Binder design against a DUF19 domain-containing protein

The target is a DUF19 domain-containing protein from Panagrolaimus sp. JU765.

Target sequence: MDKYTNYLFAQGPKAMAQICTWINKKNTCEMPFSADCHNVDSYMKIFNTQDFVEADNFFTTEAINVWECGPGYDMTMDNFYCKLTIHNQHDDELKSCETQVLDNFNHDFNCKYANQYVSCVTNVYQKYCGIAAAKFGCNWAEVAMKVDVPQCNNTLPVC

Starting minibinder: LFRFYSGYFFFEFLLDPPDDDDYDPDFIEFFKDLSEEFKREMREAKKTGDKGWLRKFFKRNFSSS

The two are predicted to dock like this:
């Protein structure tokens, strides 16, 4: 378990509130997401990586953090321990959702695969934490799809 | 999708960690200590020419994979 995850478990939701206080304060290249600084090419330069999928994951995670500290704050706080537990103990099931959507898109692009990804994540959250967590998981996964495949925005399920 | 619980904002955070009264002392201490480690590894990477240090630092400290 990494230092950040240990810190979050030890401090609880108050740590997230502190992180969100910082994220909501702005720097030159930060909130709201500035396309000038927060794009895949910038992440590839900053992290010195040629792996586009890895760089895109940094960008997607940044967008999720913005949502978690903004419109999704109440849901994130309500599901803090559930999210932390799933990402720490059931990461393989979430990675399976990611692998499926990536493989499907590489085969034949179709917006239905974005819906399948959202459903997959929703089911993981529901399985371990119940219906309230399922709504959080659904919205969390939709933020990722809205960033990665914005052309599919109109066909995503209503959470 | 990559498993960061925190994204690029933590890069800026580690360069200039919070030190004001808006934050709890435990929060300030954790990120101050992590910032010191970050800056030390940045200096070391500059000496050795390790161009992948930043990704390794974030993978070790902020994500599971």
């Amino acid at each position: 378990m990494d230092k950040y995850t240990n810190y979050l478990f030890a401090q609880g939701p108050k740590a997230m509130a502190q992180i969100c206080t910082w994220i909501n304060k702005k720097n030159t290249c930060e909130m709201p997401f500035s396309a000038d600084c927060h794009n895949v090419d910038s992440y590839m330069k900053i992290f010195n990586t040629q792996d586009f999928v890895e760089a895109d994951n940094f960008f997607t995670t940044e967008a999720i953090n913005v949502w978690e500290c903004g419109p999704g704050y109440d849901m994130t706080m309500d599901n803090f321990y559930c999210k932390l537990t799933i990402h720490n103990q059931h990461d393989d099931e979430l990675k399976s959702c990611e692998t499926q959507v990536l493989d499907n898109f590489n085969h034949d692009f179709n917006c239905k695969y974005a819906n399948q990804y959202v459903s997959c994540v929703t089911n993981v959250y529901q399985k371990y934490c119940g219906i309230a967590a399922a709504k959080f998981g659904c919205n969390w996964a939709e933020v990722a799809m809205k960033v990665d495949v914005p052309q599919c925005n109109n066909t995503l399920p209503v959470c | 999708l990559f498993r960061f619980y925190s994204g690029y904002f933590f890069f800026e955070f580690l360069l200039d960690p919070p030190d004001d009264d808006d934050y709890d002392p435990d929060f300030i201490e954790f990120f101050k200590d992590l910032s010191e480690e970050f800056k030390r590894e940045m200096r070391e990477a500059k000496k050795t020419g390790d161009k992948g240090w930043l990704r390794k630092f974030f993978k070790r400290n902020f994500s599971s994979s």

All structures and outcomes here are computed rather than measured, so real binding may differ.

Step 1. What do L1M and Y8F do to the starting design, our first template? Prediction: binding is about the same, and the template stays. At the binder's tip, Met1 keeps target Thr60 but trades Glu98 and Tyr117 for Ala144. In the first helix, Phe8 loses target Glu62 while still resting against His38, Tyr43 and Ile46.

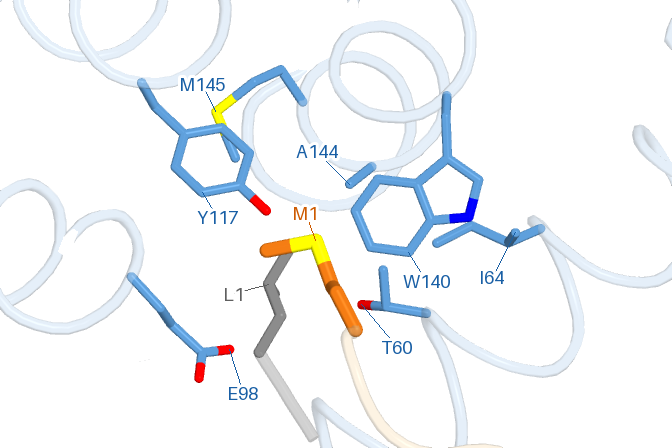
L1M near target Thr60, Glu98 and Ala144, with the old side chain gray, the new one orange and target residues blue. These views use one predicted model apiece and draw its polar contacts as dashes; only those that persist from model to model count as bonds in the text.

Step 2. What happens when F4G removes a ring from the opening loop? Prediction: the modelled interaction gets stronger, and this becomes the template. Binder Phe4 lay against target Phe58, whereas Gly4 has no lasting contact. Elsewhere, binder Asp24 gains a hydrogen bond to target Gln18, and binder Tyr8 leaves target His38. Glycine's flexibility may let the loop settle more comfortably.

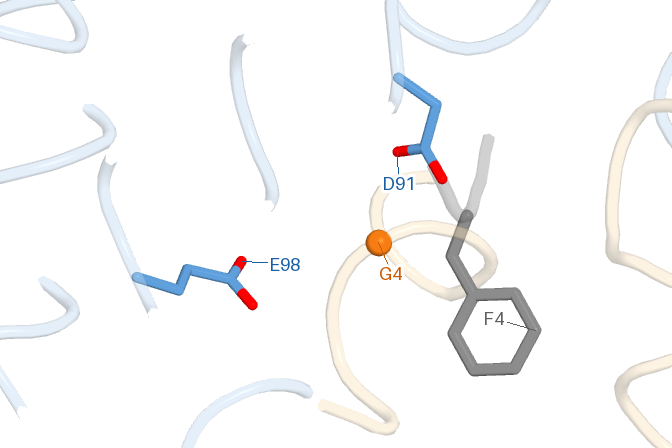
F4G, shown with target Asp91 and Glu98.

Step 3. How do R3K, D16N, D22S and F31Y fare together? Prediction: they greatly destabilize the complex and are dropped. Binder Lys3 moves its salt bridge from target Glu98 to Asp91. Neutralizing binder Asp16 and Asp22 removes bridges to target Lys26 and Lys25, and binder Tyr31 keeps target Ile19 but loses Tyr4 and Trp22. Lost charge pairing and lost aromatic packing could both contribute.

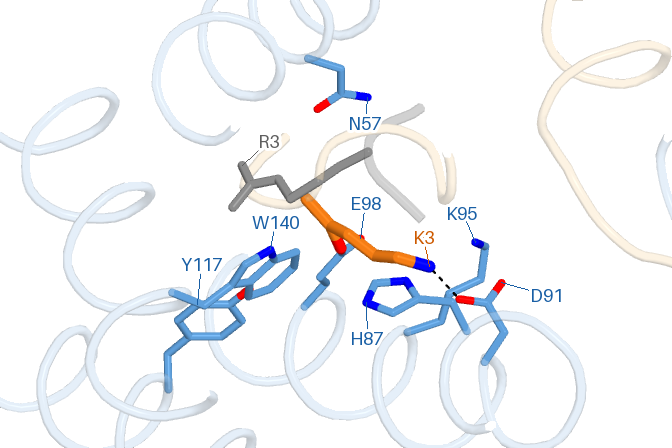
R3K among target Asp91, Lys95 and Glu98.

Step 4. What about Y8F, F13L, D16N and N61D? Prediction: the design underperforms in silico, so the template stands. Binder Phe8 finds target Cys37, and binder Leu13 swaps target Lys26 for Ile19 while keeping Trp22. Binder Asn16 replaces the Lys26 salt bridge with a backbone hydrogen bond to Trp22. Binder Asp61 loses a main-chain hydrogen bond with target Tyr4 and lies near target Asp2, possibly an unwelcome like charge.

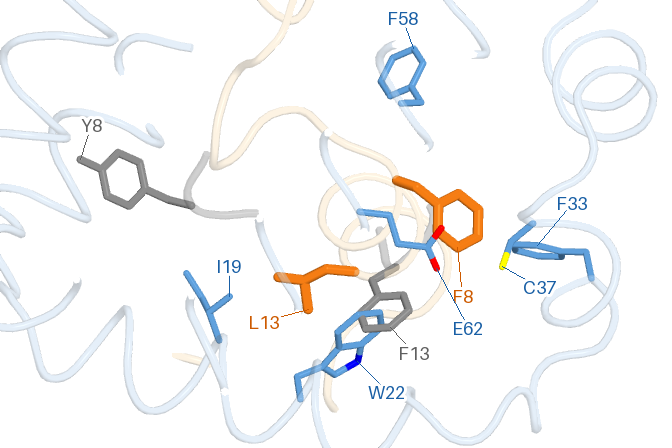
Y8F and F13L with target Ile19, Trp22 and Cys37.

Step 5. Do R60K and S63G matter? Prediction: the modelled interaction hardly changes, and neither is adopted here. Both positions, near the binder's C-terminus, only graze target Asp2 before and after, which may explain the tolerance. Binder Ser64 loses target Asn88 at no evident cost.

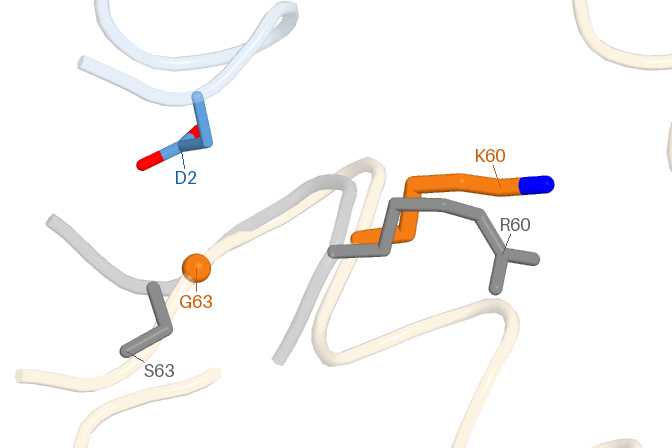
R60K and S63G beside target Asp2.

Step 6. Where do F13M and K51E lead? Prediction: the design performs on a par with the template, which stays. Binder Met13 keeps target Trp22 but releases Lys26, and binder Glu51 leaves target Gln50. Binder Arg55 gains a salt bridge to target Glu54 as binder Asp20 loses one to target Lys25, so the changes may offset each other.

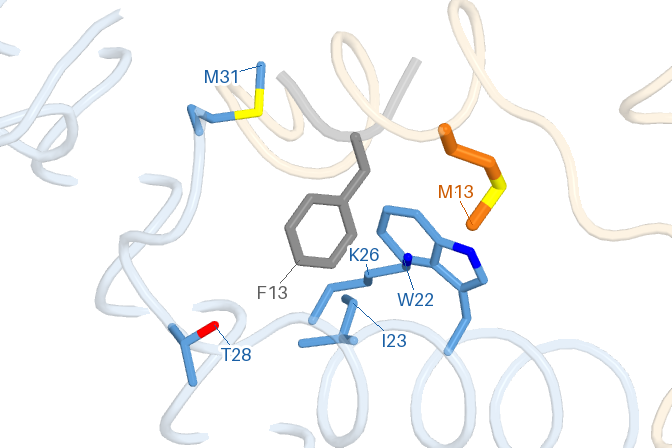
F13M near target Trp22 and Lys26.

Step 7. What follows from F11I with S63G? Prediction: the pair stabilizes the complex and enters the template. In the binder's first helix, Phe11 touched target Phe47, while Ile11 reaches both Phe47 and Phe58. Binder Gly63 still only brushes target Asp2. Since S63G was part of a neutral pair in step 5, the likelier cause is isoleucine's branched shape fitting against the two rings.

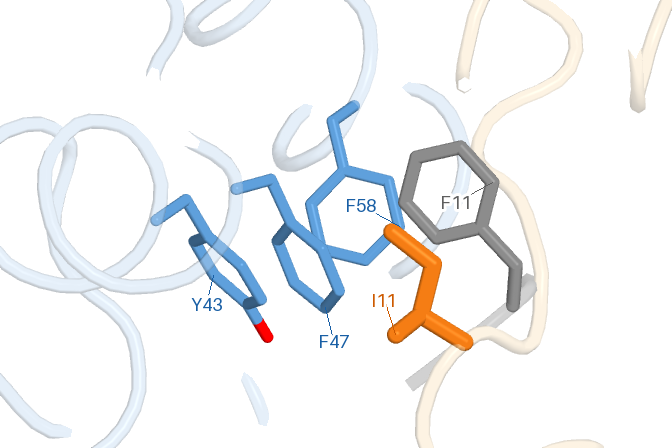
F11I with target Tyr43, Phe47 and Phe58.

Step 8. How does the template respond to L1M, S6Y, F13M and F31W? Prediction: it binds better, and all four are carried forward. Binder Ser6 scarcely met the target, but Tyr6 lies against Glu54 and Phe58 and hydrogen-bonds to Glu54 and, through backbone, Thr61. Binder Trp31 engages target Tyr4 and Ile19, Met1 reaches target Lys95, and Met13 keeps target Trp22 but loses Ile19. Binder Gly4 adds a backbone hydrogen bond to target Asn65. The larger rings plausibly fill spare space, though no edit is isolated.

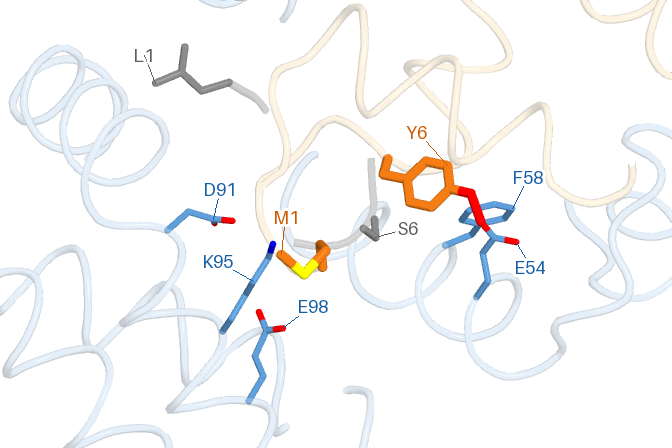
L1M and S6Y with target Glu54, Phe58 and Lys95.

Step 9. Does removing a charge with E12Q make a difference? Prediction: binding is essentially unchanged, and the template keeps Glu12. Either side chain rests against target Trp22 from the binder's first helix, suggesting that this contact does not need the negative charge.

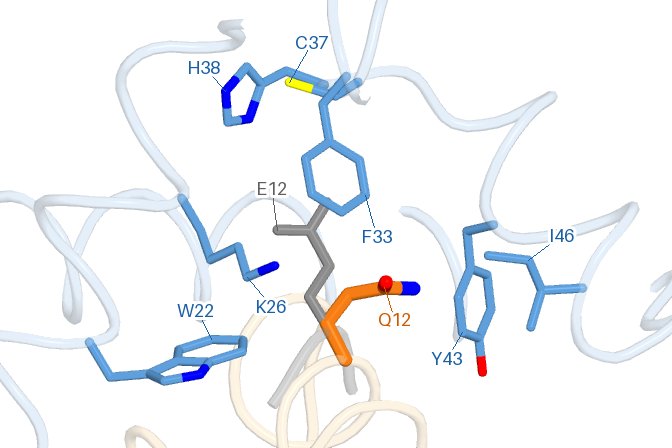
E12Q near target Trp22 and Lys26.

Step 10. What does F2I do in the opening loop? Prediction: the design holds level in silico, and Phe2 stays. Binder Ile2 retains target Thr60, Trp140 and the backbone hydrogen bond to Glu98, but gives up packing on Glu98, Tyr117 and Ala144. A smaller hydrophobic group apparently suffices.

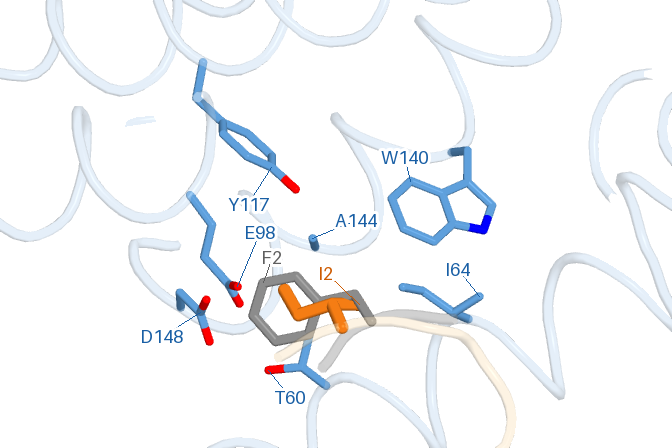
F2I among target Thr60, Glu98, Tyr117 and Trp140.

Step 11. What comes of Y6H and G7L? Prediction: the modelled interaction gets weaker, and both are discarded. The binder shifts, with His6 moving to target Ile23 and Asn65 and abandoning Tyr6's hydrogen bonds. Binder Leu7 meets target Tyr43, Phe47 and Phe58, but binder Phe2 and Gly4 lose their backbone hydrogen bonds. Bulk in place of glycine may push the loop out of position.

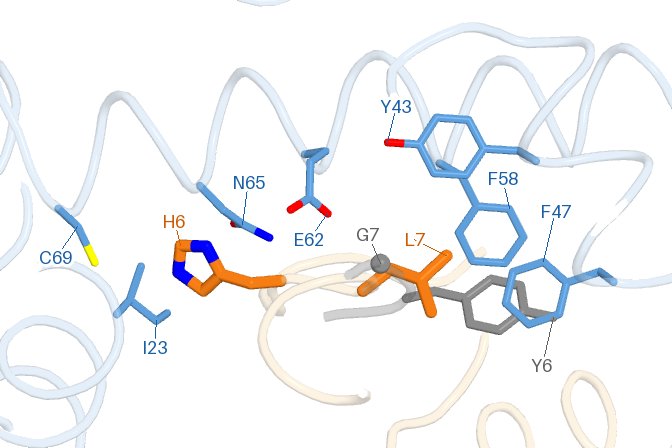
Y6H and G7L with target Ile23, Phe47, Phe58 and Asn65.

Step 12. How do Y23W and F62L compare with the template? Prediction: they destabilize the complex and are not kept. Binder Trp23 meets the same target Gln18, Thr21 and Trp22, and binder Leu62 still meets target Tyr4, so local contacts do not explain the result. Farther away, binder Phe2 and Gly4 lose their backbone hydrogen bonds.

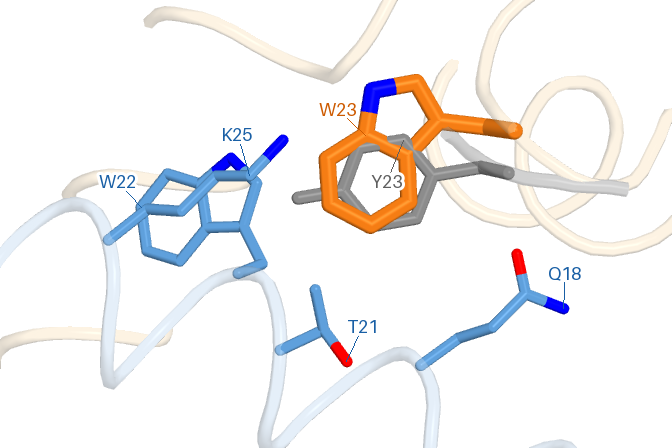
Y23W against target Gln18, Thr21 and Trp22.

Step 13. What is the effect of M1K and Y5F? Prediction: the design binds worse, leaving the template in place. Binder Lys1 withdraws from target Lys95, perhaps through charge repulsion. Binder Phe5 picks up target Tyr4 and Lys83, but binder Phe2 loses its hydrogen bond to target Glu98, and binder Arg3 its salt bridge to target Asp91.

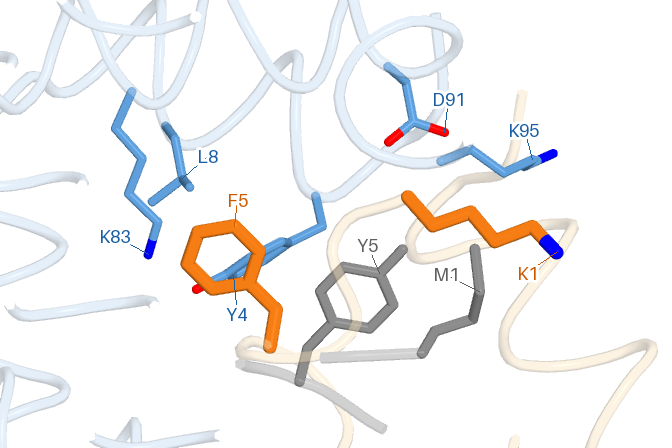
M1K and Y5F with target Tyr4, Lys83 and Lys95.

Step 14. What if D16K is paired with F27E? Prediction: the pair underperforms in silico and is set aside. Reversing the charge of binder Asp16 removes its salt bridge to target Lys26. In the second helix, Glu27 touches target Tyr7, Gln11, Ala15 and Gln18 but loses Ile19, a hydrophobic partner that probably suits phenylalanine better. Binder Gly4 and Tyr6 also lose their hydrogen bonds.

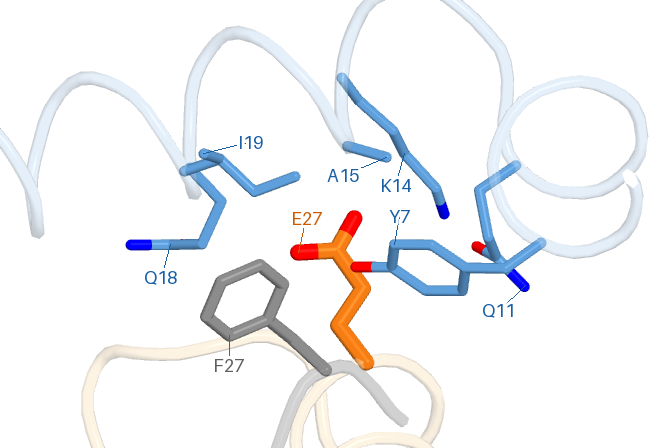
F27E near target Tyr7, Gln18 and Ile19.

Step 15. Where do M1L, Y8F, F27L and R60K take the design? Prediction: the modelled interaction gets much weaker, and the template stands. Binder Leu1 moves from target Lys95 to Trp140, Phe8 adds target Phe33 and Ile46, and Lys60 remains peripheral. Binder Leu27 loses target Ile19, while binder Gly4 and Tyr6 again lose their hydrogen bonds. Those losses may outweigh the extra packing.

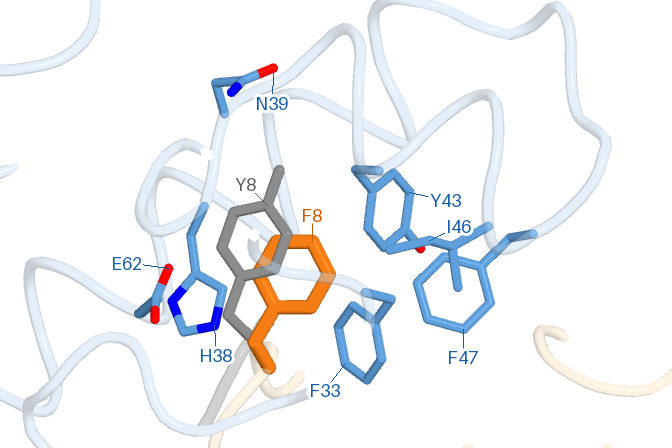
Y8F among target Phe33, His38, Tyr43 and Ile46.

Step 16. What results from F2H, E12R, F38H and D50F? Prediction: the design binds far worse and is passed over. The binder shifts, and of Phe2's target partners, the more polar His2 keeps only Trp140. Binder Arg12 gains a salt bridge to target Glu62 and a hydrogen bond to the Lys26 backbone, but binder Arg3, Gly4 and Tyr6 lose polar contacts. Binder His38 and Phe50 have no lasting target partner, so any effect of theirs may come through the fold.

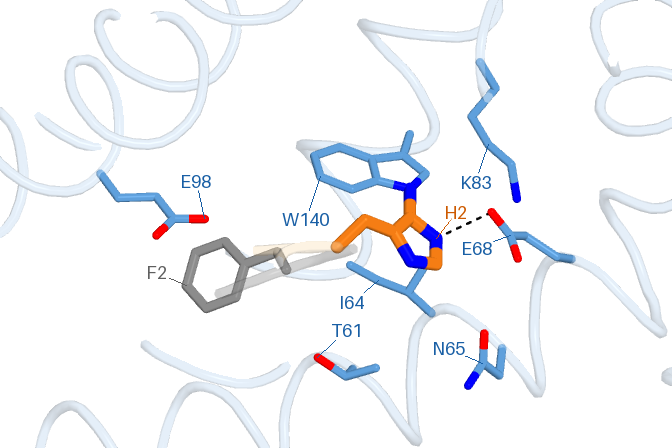
F2H with target Glu98 and Trp140.

The best design is the template from step 8, carrying L1M, F4G, S6Y, F11I, F13M, F31W and S63G. It is predicted to bind far better than the start, with a confidently modelled interface.

Final sequence: MFRGYYGYFFIEMLLDPPDDDDYDPDFIEFWKDLSEEFKREMREAKKTGDKGWLRKFFKRNFGSS

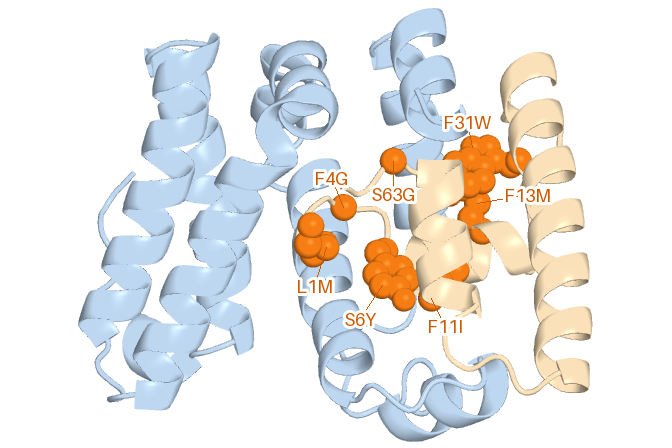
The whole final complex, with the target pale blue, the binder pale orange and side chains that differ from the start as orange spheres.

What does this target want? In the binder's opening loop, the predictions favor a hydrophobic residue at position 2 against target Thr60 and Trp140, glycine at 4, and tyrosine at 6 against target Glu54 and Phe58. They also favor isoleucine at 11 against target Phe47 and Phe58, and aromatic rings at 27 and 31 over target Ile19. Binder Phe9, Phe10 and Tyr23 pack around target Tyr4, Ile19 and Trp22, though only Tyr23 is varied. Binder Asp16 and Asp22 complement target Lys26 and Lys25, and binder Arg3 pairs with target Asp91.

The predictions lean against removing those acids, replacing Phe27, adding bulk at 7, or putting lysine at 1 or histidine at 2, although each of these comes bundled with other edits. Above all, they favor preserving the opening loop's hydrogen bonds to target Glu54, Asn65 and Glu98, whose loss repeatedly accompanies weaker modelled binding even when new contacts form elsewhere.